Researcher: The target is a bacterial thioesterase, possibly a single domain of it: MFNSKVTIKSLNKLRNNMVGHVGIEFLEVSEGFIKASMPVDERTTQPFGLLHGGASVVLAETLCSVGALLHIDQEDQVAVGQEINANHIKSVKNGLVYGEAKAIHMGKKTHVWETRIVDEENQLICISRMTVAIITKKK

The starting binder is a nanobody: QVQLQESGGGLVQAGGSLRLSCAVSGISVEDLSMYWYRQAPGKQRELVAIIHTFGKTHYADSAKGRFTISRDNTKNTVYLQMDNLKPEDTAVYYCNARRGWDEYWGQGTQVTVSS

In silico complex, binder last:
């Protein structure tokens, strides 16, 4: 089911939207795993100069949605975000953060993905879990 | 069994150069994201450089312009070329490898930069 023909280069070309606007860059993709970076700068900080918790959620949402999409039959199915939660552990002022998403469960109707977001020293800054609904397309 | 072994550390005068090596066994270096960290006495371990599975690199501000990370798939080895060394670069340097959520560390190699 995993689409092994996808490349990082191809994923990064399709960022003409919020993903690109906040500076997300895909770094790795494999079966059940996807990783990207996101800058901590004026695009992603809250008014006091710290990484916005919502920006972390944008990163997690992006990773889980793309990850799920790459593991379904895109001709017959769509992946739609159903629920996401996040716990913010550590603040970050600058540099890059890295999101690493792992499929916990990939069922016929739902996926559950877990994302860890870390700073440049690999310290946990956010842990997130997302449920993705897998919906059959109408004819 | 995955093992990482650093080498190439030593004593060098300020302004000099060293090349660190991280030899990988038990897995192809092509399947790993490879990291160099360093830790000076009394300080927190800090990132120096990254080379991702697809060859993209990242450098901490302290390393930009002076250090270069590279990978040789035929030797299954990752390098950190360190130029224009400063006393502030004195530390134990560690290589670190990750594949998905699996993480591996080397034992470290000492770099000492004298005035």
């Amino acid at each position: 089911m995993f689409n092994s023909k996808v490349t990082i280069k191809s994923l990064n070309k399709l960022r003409n939207n919020m993903v690109g606007h906040v500076g997300i860059e895909f770094l790795e993709v494999s079966e059940g795993f996807i990783k990207a970076s996101m800058p901590v700068d004026e695009r992603t900080t809250q008014p006091f100069g710290l990484l916005h918790g919502g920006a972390s959620v944008v990163l997690a949402e992006t990773l889980c949605s793309v990850g799920a999409l790459l593991h379904i039959d895109q001709e017959d199915q769509v992946a739609v975000g159903q629920e996401i939660n996040a716990n913010h552990i550590k603040s970050v002022k600058n540099g890059l953060v890295y999101g690493e998403a792992k499929a916990i469960h990939m069922g016929k109707k739902t996926h559950v993905w877990e994302t860890r977001i870390v700073d440049e020293e690999n310290q946990l800054i956010c842990i997130s879990r997302m449920t993705v609904a897998i919906i059959t397309k109408k004819k | 069994q995955v093992q990482l072994q650093e080498s190439g550390g030593g004593l060098v005068q300020a302004g000099g150069s060293l090349r660190l090596s991280c030899a990988v066994s038990g897995i192809s270096v092509e399947d790993l994201s490879m990291y160099w960290y360093r830790q000076a006495p009394g300080k927190q371990r800090e990132l120096v450089a990254i080379i991702h599975t697809f060859g993209k690199t990242h450098y901490a501000d302290s390393a930009k312009g002076r250090f270069t990370i590279s990978r040789d798939n035929t030797k299954n080895t990752v390098y950190l070329q360190m130029d224009n060394l400063k006393p502030e670069d004195t530390a134990v340097y560690y290589c670190n490898a990750r594949r998905g959520w699996d993480e591996y560390w080397g034992q470290g190699t000492q770099v000492t930069v004298s005035s």

Where does it sit?

Modeller: Against a patch of beta strands and neighbouring loops. The structures and binding outcomes here are all computed predictions, not measurements. Numbering is sequential along each chain, not an antibody scheme.

Researcher: The first trial is L32->A + R98->K. Binder L32 in CDR1 has no steady contact, while R98 in CDR3 salt-bridges target E100 and hydrogen-bonds to N122. Is affinity gained or lost?

Modeller: Predicted affinity rises, and this becomes the working design. A32 makes no steady contact, K98 keeps both interactions, and binder W101 gains a hydrogen bond to the target's E100 backbone. Neither mutation can be credited alone.

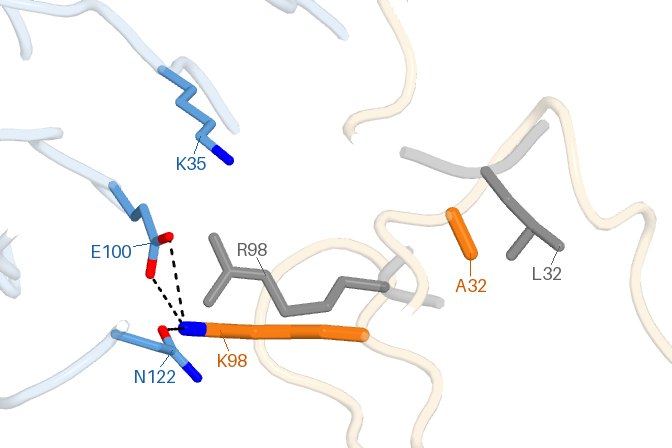
L32->A + R98->K, with old side chains gray, new ones orange, and target K35, E100 and N122 blue. These views use one predicted model apiece and draw its polar contacts as dashes; some don't hold up in repeat predictions, and the text doesn't count them.

Researcher: Binder G100 in CDR3 grazes target F33. Would G100->I be a step backward?

Modeller: Yes, predicted binding worsens greatly. No reliable pose emerges; perhaps the loop cannot accommodate a side chain branched so near the backbone.

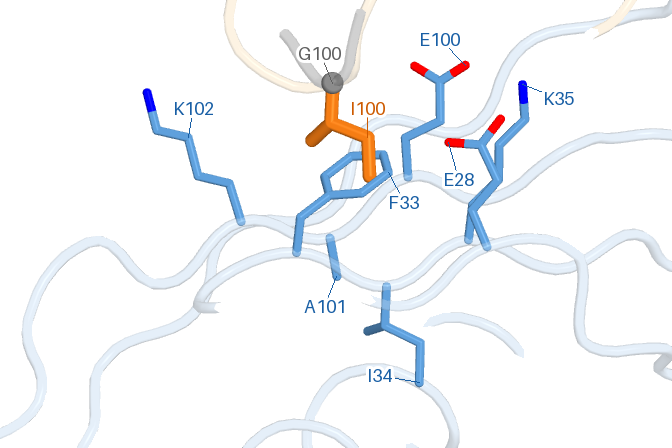
G100->I laid onto the earlier pose, near target F33, K35 and E100.

Researcher: Evaluate G100->H, at that same glycine: better, worse or equivalent?

Modeller: A better predicted binder, so it is kept. H100 rests against target F33 and hydrogen-bonds to S30. A flat, polar ring probably suits this spot better than isoleucine does.

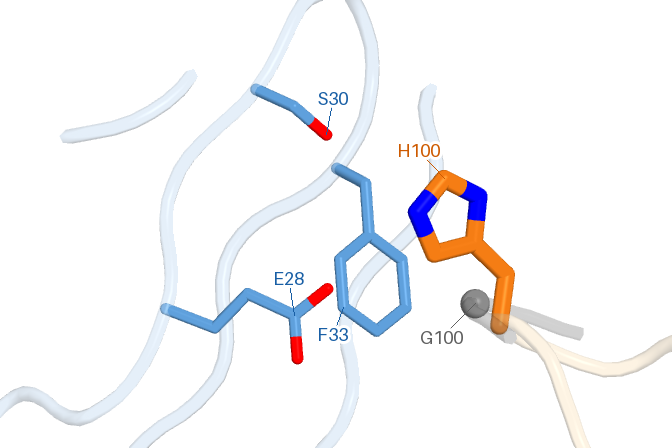
G100->H with target E28, S30 and F33.

Researcher: Binder F54 in CDR2 touches target L27 and Y98, while W101 spans target E100, K102, I104, E114, T115 and R116. Does F54->Q + W101->F loosen the hold?

Modeller: Yes, the modelled hold is reduced, and the pair is dropped. Q54 loses target Y98, and F101 loses I104 and T115. Covering less surface at either position could be responsible.

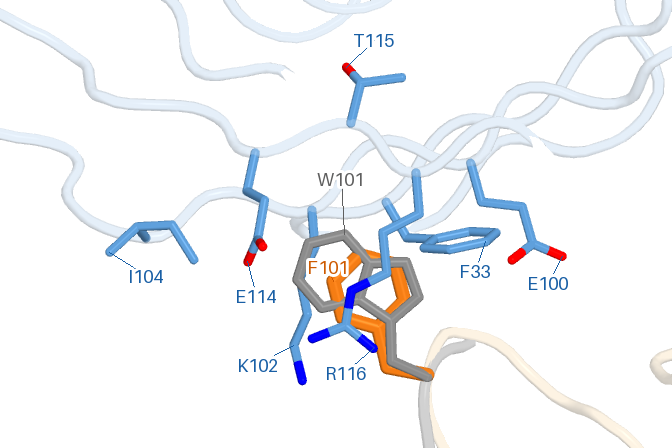
W101->F with target K102, I104, E114 and R116.

Researcher: In CDR2, T53 hydrogen-bonds to target E28, and K56 brushes target L96, Y98 and E120. Does T53->L + K56->R reduce affinity?

Modeller: Yes, predicted affinity falls sharply. The variant cannot be placed confidently, so contacts cannot show which mutation is responsible.

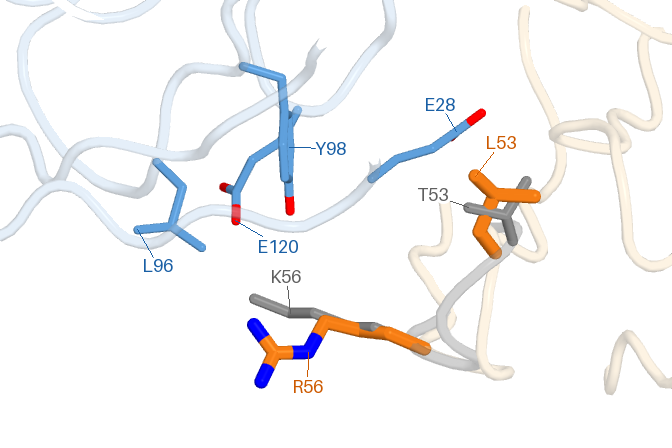
T53->L + K56->R laid onto the earlier pose, near target E28, L96, Y98 and E120.

Researcher: T57 in CDR2 has no steady contact, and E103 in CDR3 just reaches target N122. Does T57->I + E103->Q gain or lose affinity?

Modeller: It gains predicted affinity, and both mutations carry forward. Their contacts are unchanged and don't explain it. Removing a negative charge near the target's acidic E120 and E121 may help.

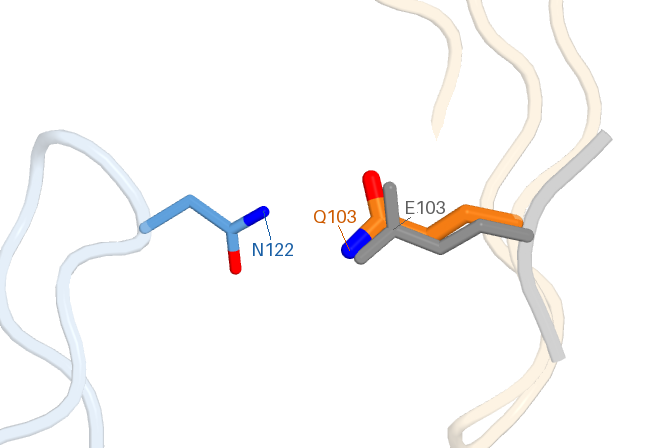
E103->Q with target N122.

Researcher: Binder F54 lies against target L27, and K98 engages target E100 and N122. Would F54->K + K98->N be a setback?

Modeller: Yes, predicted binding is far worse, with no dependable pose. Asparagine is short and neutral, so it cannot preserve the salt bridge, though the new lysine may also hurt.

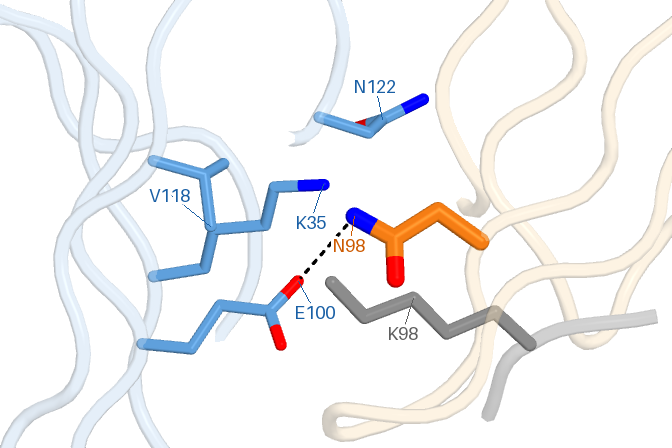
K98->N with target E100, V118 and N122.

Researcher: F54 still touches target L27, and H58 in CDR2 touches target E120. How does F54->E + H58->R rate?

Modeller: As a better predicted binder, and the new working design. E54 meets target I8, while R58 lies along target L96 and salt-bridges E120. Binder S33 and Y37 gain hydrogen bonds to target K35 and the E120 backbone respectively, although T53 loses its bond to E28. Arginine's reach and charge plausibly help, but its effect is not isolated.

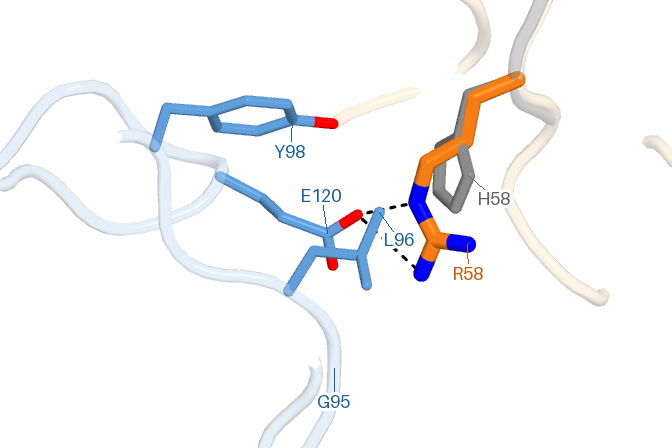
H58->R with target L96, Y98 and E120, the old binder laid onto the new pose.

Researcher: Binder T53 now simply rests against target E28. Does T53->R weaken the hold?

Modeller: Yes, the computed hold is much weaker. R53 touches E28 without forming a salt bridge, and binder S33 and Y37 lose their hydrogen bonds to the target. The long side chain may disturb how the binder sits.

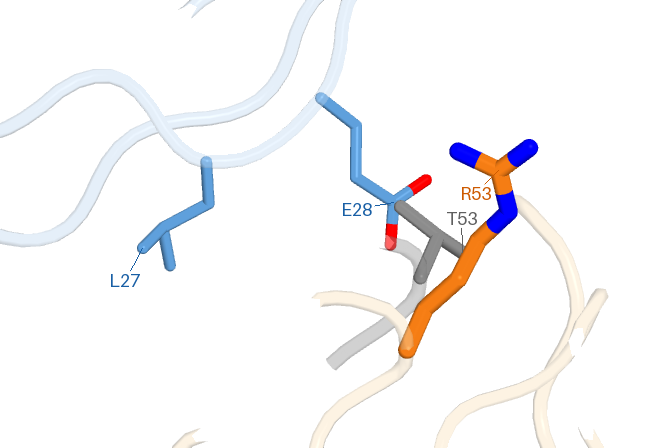
T53->R with target L27 and E28.

Researcher: Binder K56 now salt-bridges target E25. W101 bonds to the target's E100 backbone and covers K102, E114 and R116. Does K56->Y + W101->K lower affinity?

Modeller: Yes, expected affinity drops steeply, and the pose is uncertain. The likely costs are a lost charge pair and a large ring exchanged for a positive charge beside target K102 and R116.

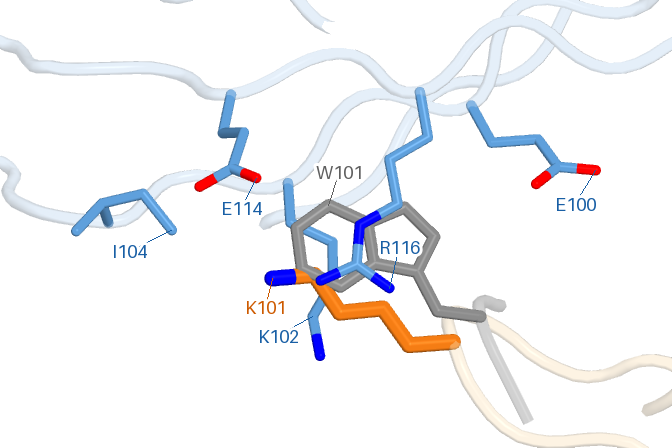
W101->K laid onto the earlier pose, near target E100, K102, E114 and R116.

Researcher: Back at binder T53, against target E28, does T53->I gain or lose affinity?

Modeller: Neither; predicted affinity is about conserved, and threonine stays. I53 also touches E28, suggesting that compact shape matters more here than the hydroxyl. Binder S33 loses its bond to target K35, apparently at little cost.

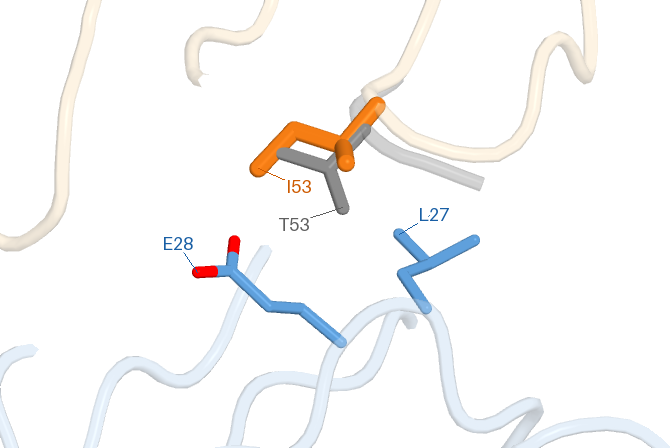
T53->I with target L27 and E28.

Researcher: N96 in CDR3 grazes target N122, while K98 bonds to target E100 and N122. Would N96->Y + K98->R be a step backward?

Modeller: No, the prediction is more like standing still, so the working design stays. Y96 now hydrogen-bonds to N122, and R98 keeps the salt bridge while touching target V118. The interactions seem mostly redistributed.

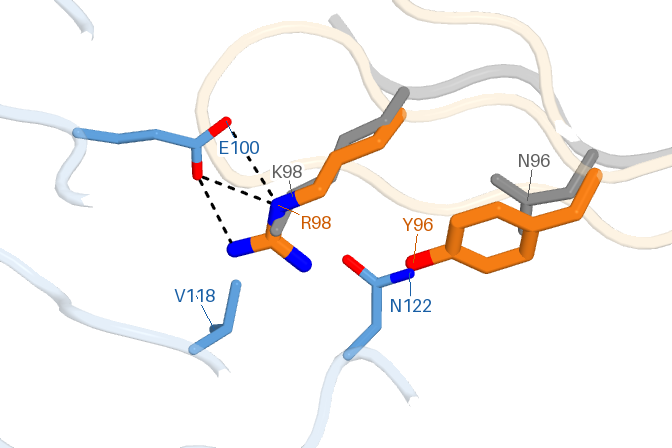
N96->Y + K98->R with target E100, V118 and N122.

Researcher: H52 in CDR2 contacts target L27 and Y98, and R99 in CDR3 salt-bridges target E28. Is H52->L + R99->H better, worse or equivalent?

Modeller: A far worse predicted binder. L52 keeps only Y98, H99 has no steady contact, and the pose shifts. Either original residue, or both, may help anchor the binder.

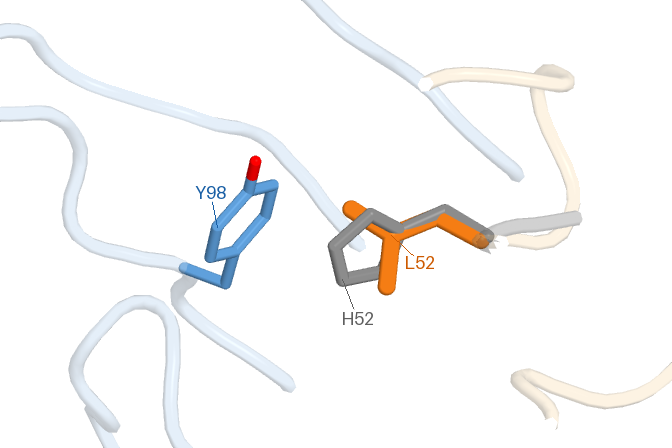
H52->L with target Y98, the old binder laid onto the new pose.

Researcher: Binder K56 pairs with target E25, and R58 with target E120 alongside L96. Does K56->F + R58->Q reduce the hold?

Modeller: Yes, the modelled hold is greatly reduced. F56 finds no lasting contact, and Q58 hydrogen-bonds to target Y98 instead. That probably cannot make up for the lost salt bridges.

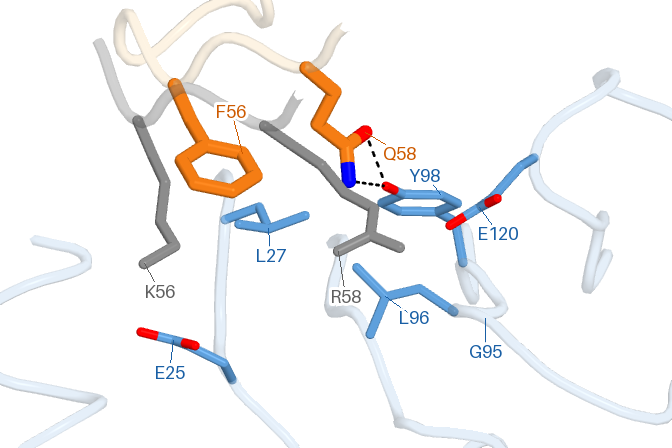
K56->F + R58->Q with target E25, L96, Y98 and E120.

Researcher: Y35 in CDR1 skims target K35, E120 and N122, and H100 leans on target F33. Does Y35->F + H100->K reduce affinity?

Modeller: Yes, predicted affinity decreases greatly. F35 touches N122 and K100 still meets F33, but binder Y37 loses its contacts with target E120, E121 and N122. That may be the cost, though either mutation could cause it.

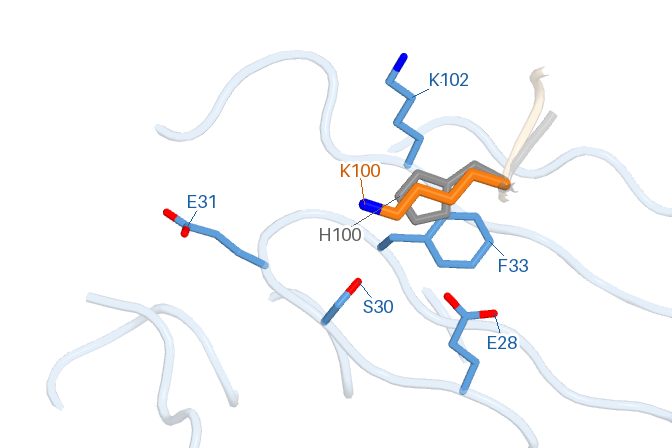
H100->K with target E28, S30 and F33.

Researcher: Binder R58 engages target L96 and E120, and W101 engages target E100, K102, E114 and R116. Does R58->Y + W101->F gain or lose affinity?

Modeller: It loses much of its predicted affinity and has no trustworthy pose. Tyrosine lacks arginine's charge, and phenylalanine lacks tryptophan's breadth and ring NH, so both could contribute.

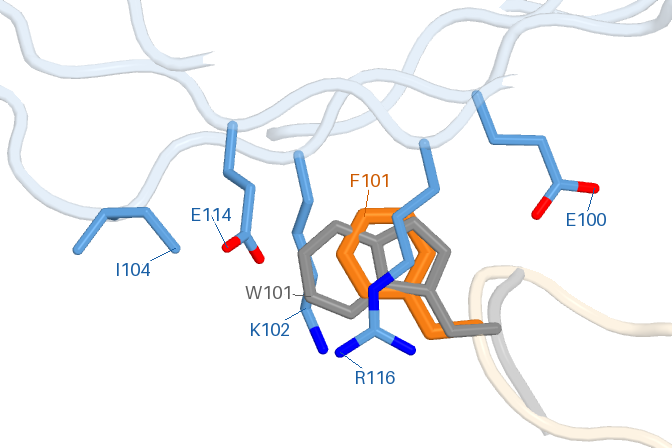
W101->F with target E100, K102, E114 and R116.

Researcher: Which design is best overall?

Modeller: The one carrying L32->A + F54->E + T57->I + H58->R + R98->K + G100->H + E103->Q. It is predicted to bind far better than the start, with a confidently modelled interface: QVQLQESGGGLVQAGGSLRLSCAVSGISVEDASMYWYRQAPGKQRELVAIIHTEGKIRYADSAKGRFTISRDNTKNTVYLQMDNLKPEDTAVYYCNAKRHWDQYWGQGTQVTVSS

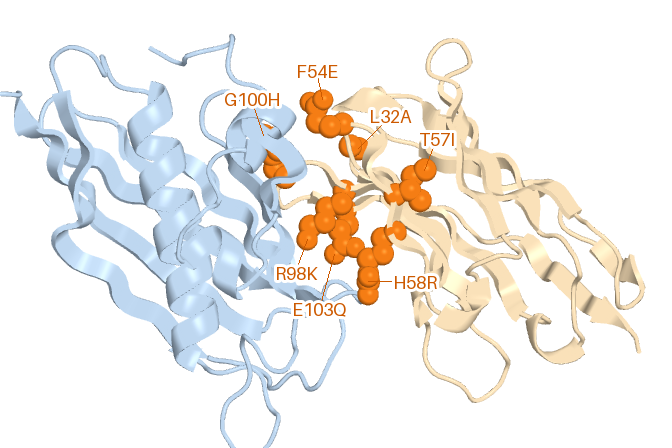
The final complex, with the target pale blue, the binder pale orange and mutated side chains as orange spheres.

Researcher: What does this target want from a binder?

Modeller: The predictions favor positive side chains facing its glutamates: binder K56, R58, K98 and R99 pair with target E25, E120, E100 and E28 respectively. Arginine also forms the bridge at 98.

They also favor rings: binder W101 across target K102, E114 and R116, H52 against target L27 and Y98, and framework Y37 on the target's E120 to N122 loop. H100, against target F33, is the only gain traced to a single mutation. Binder position 53 accepts threonine or isoleucine.

They argue against arginine at 53 and isoleucine at 100. Removing the salt bridges or shrinking W101 also looks unfavorable, though that evidence comes only from paired mutations.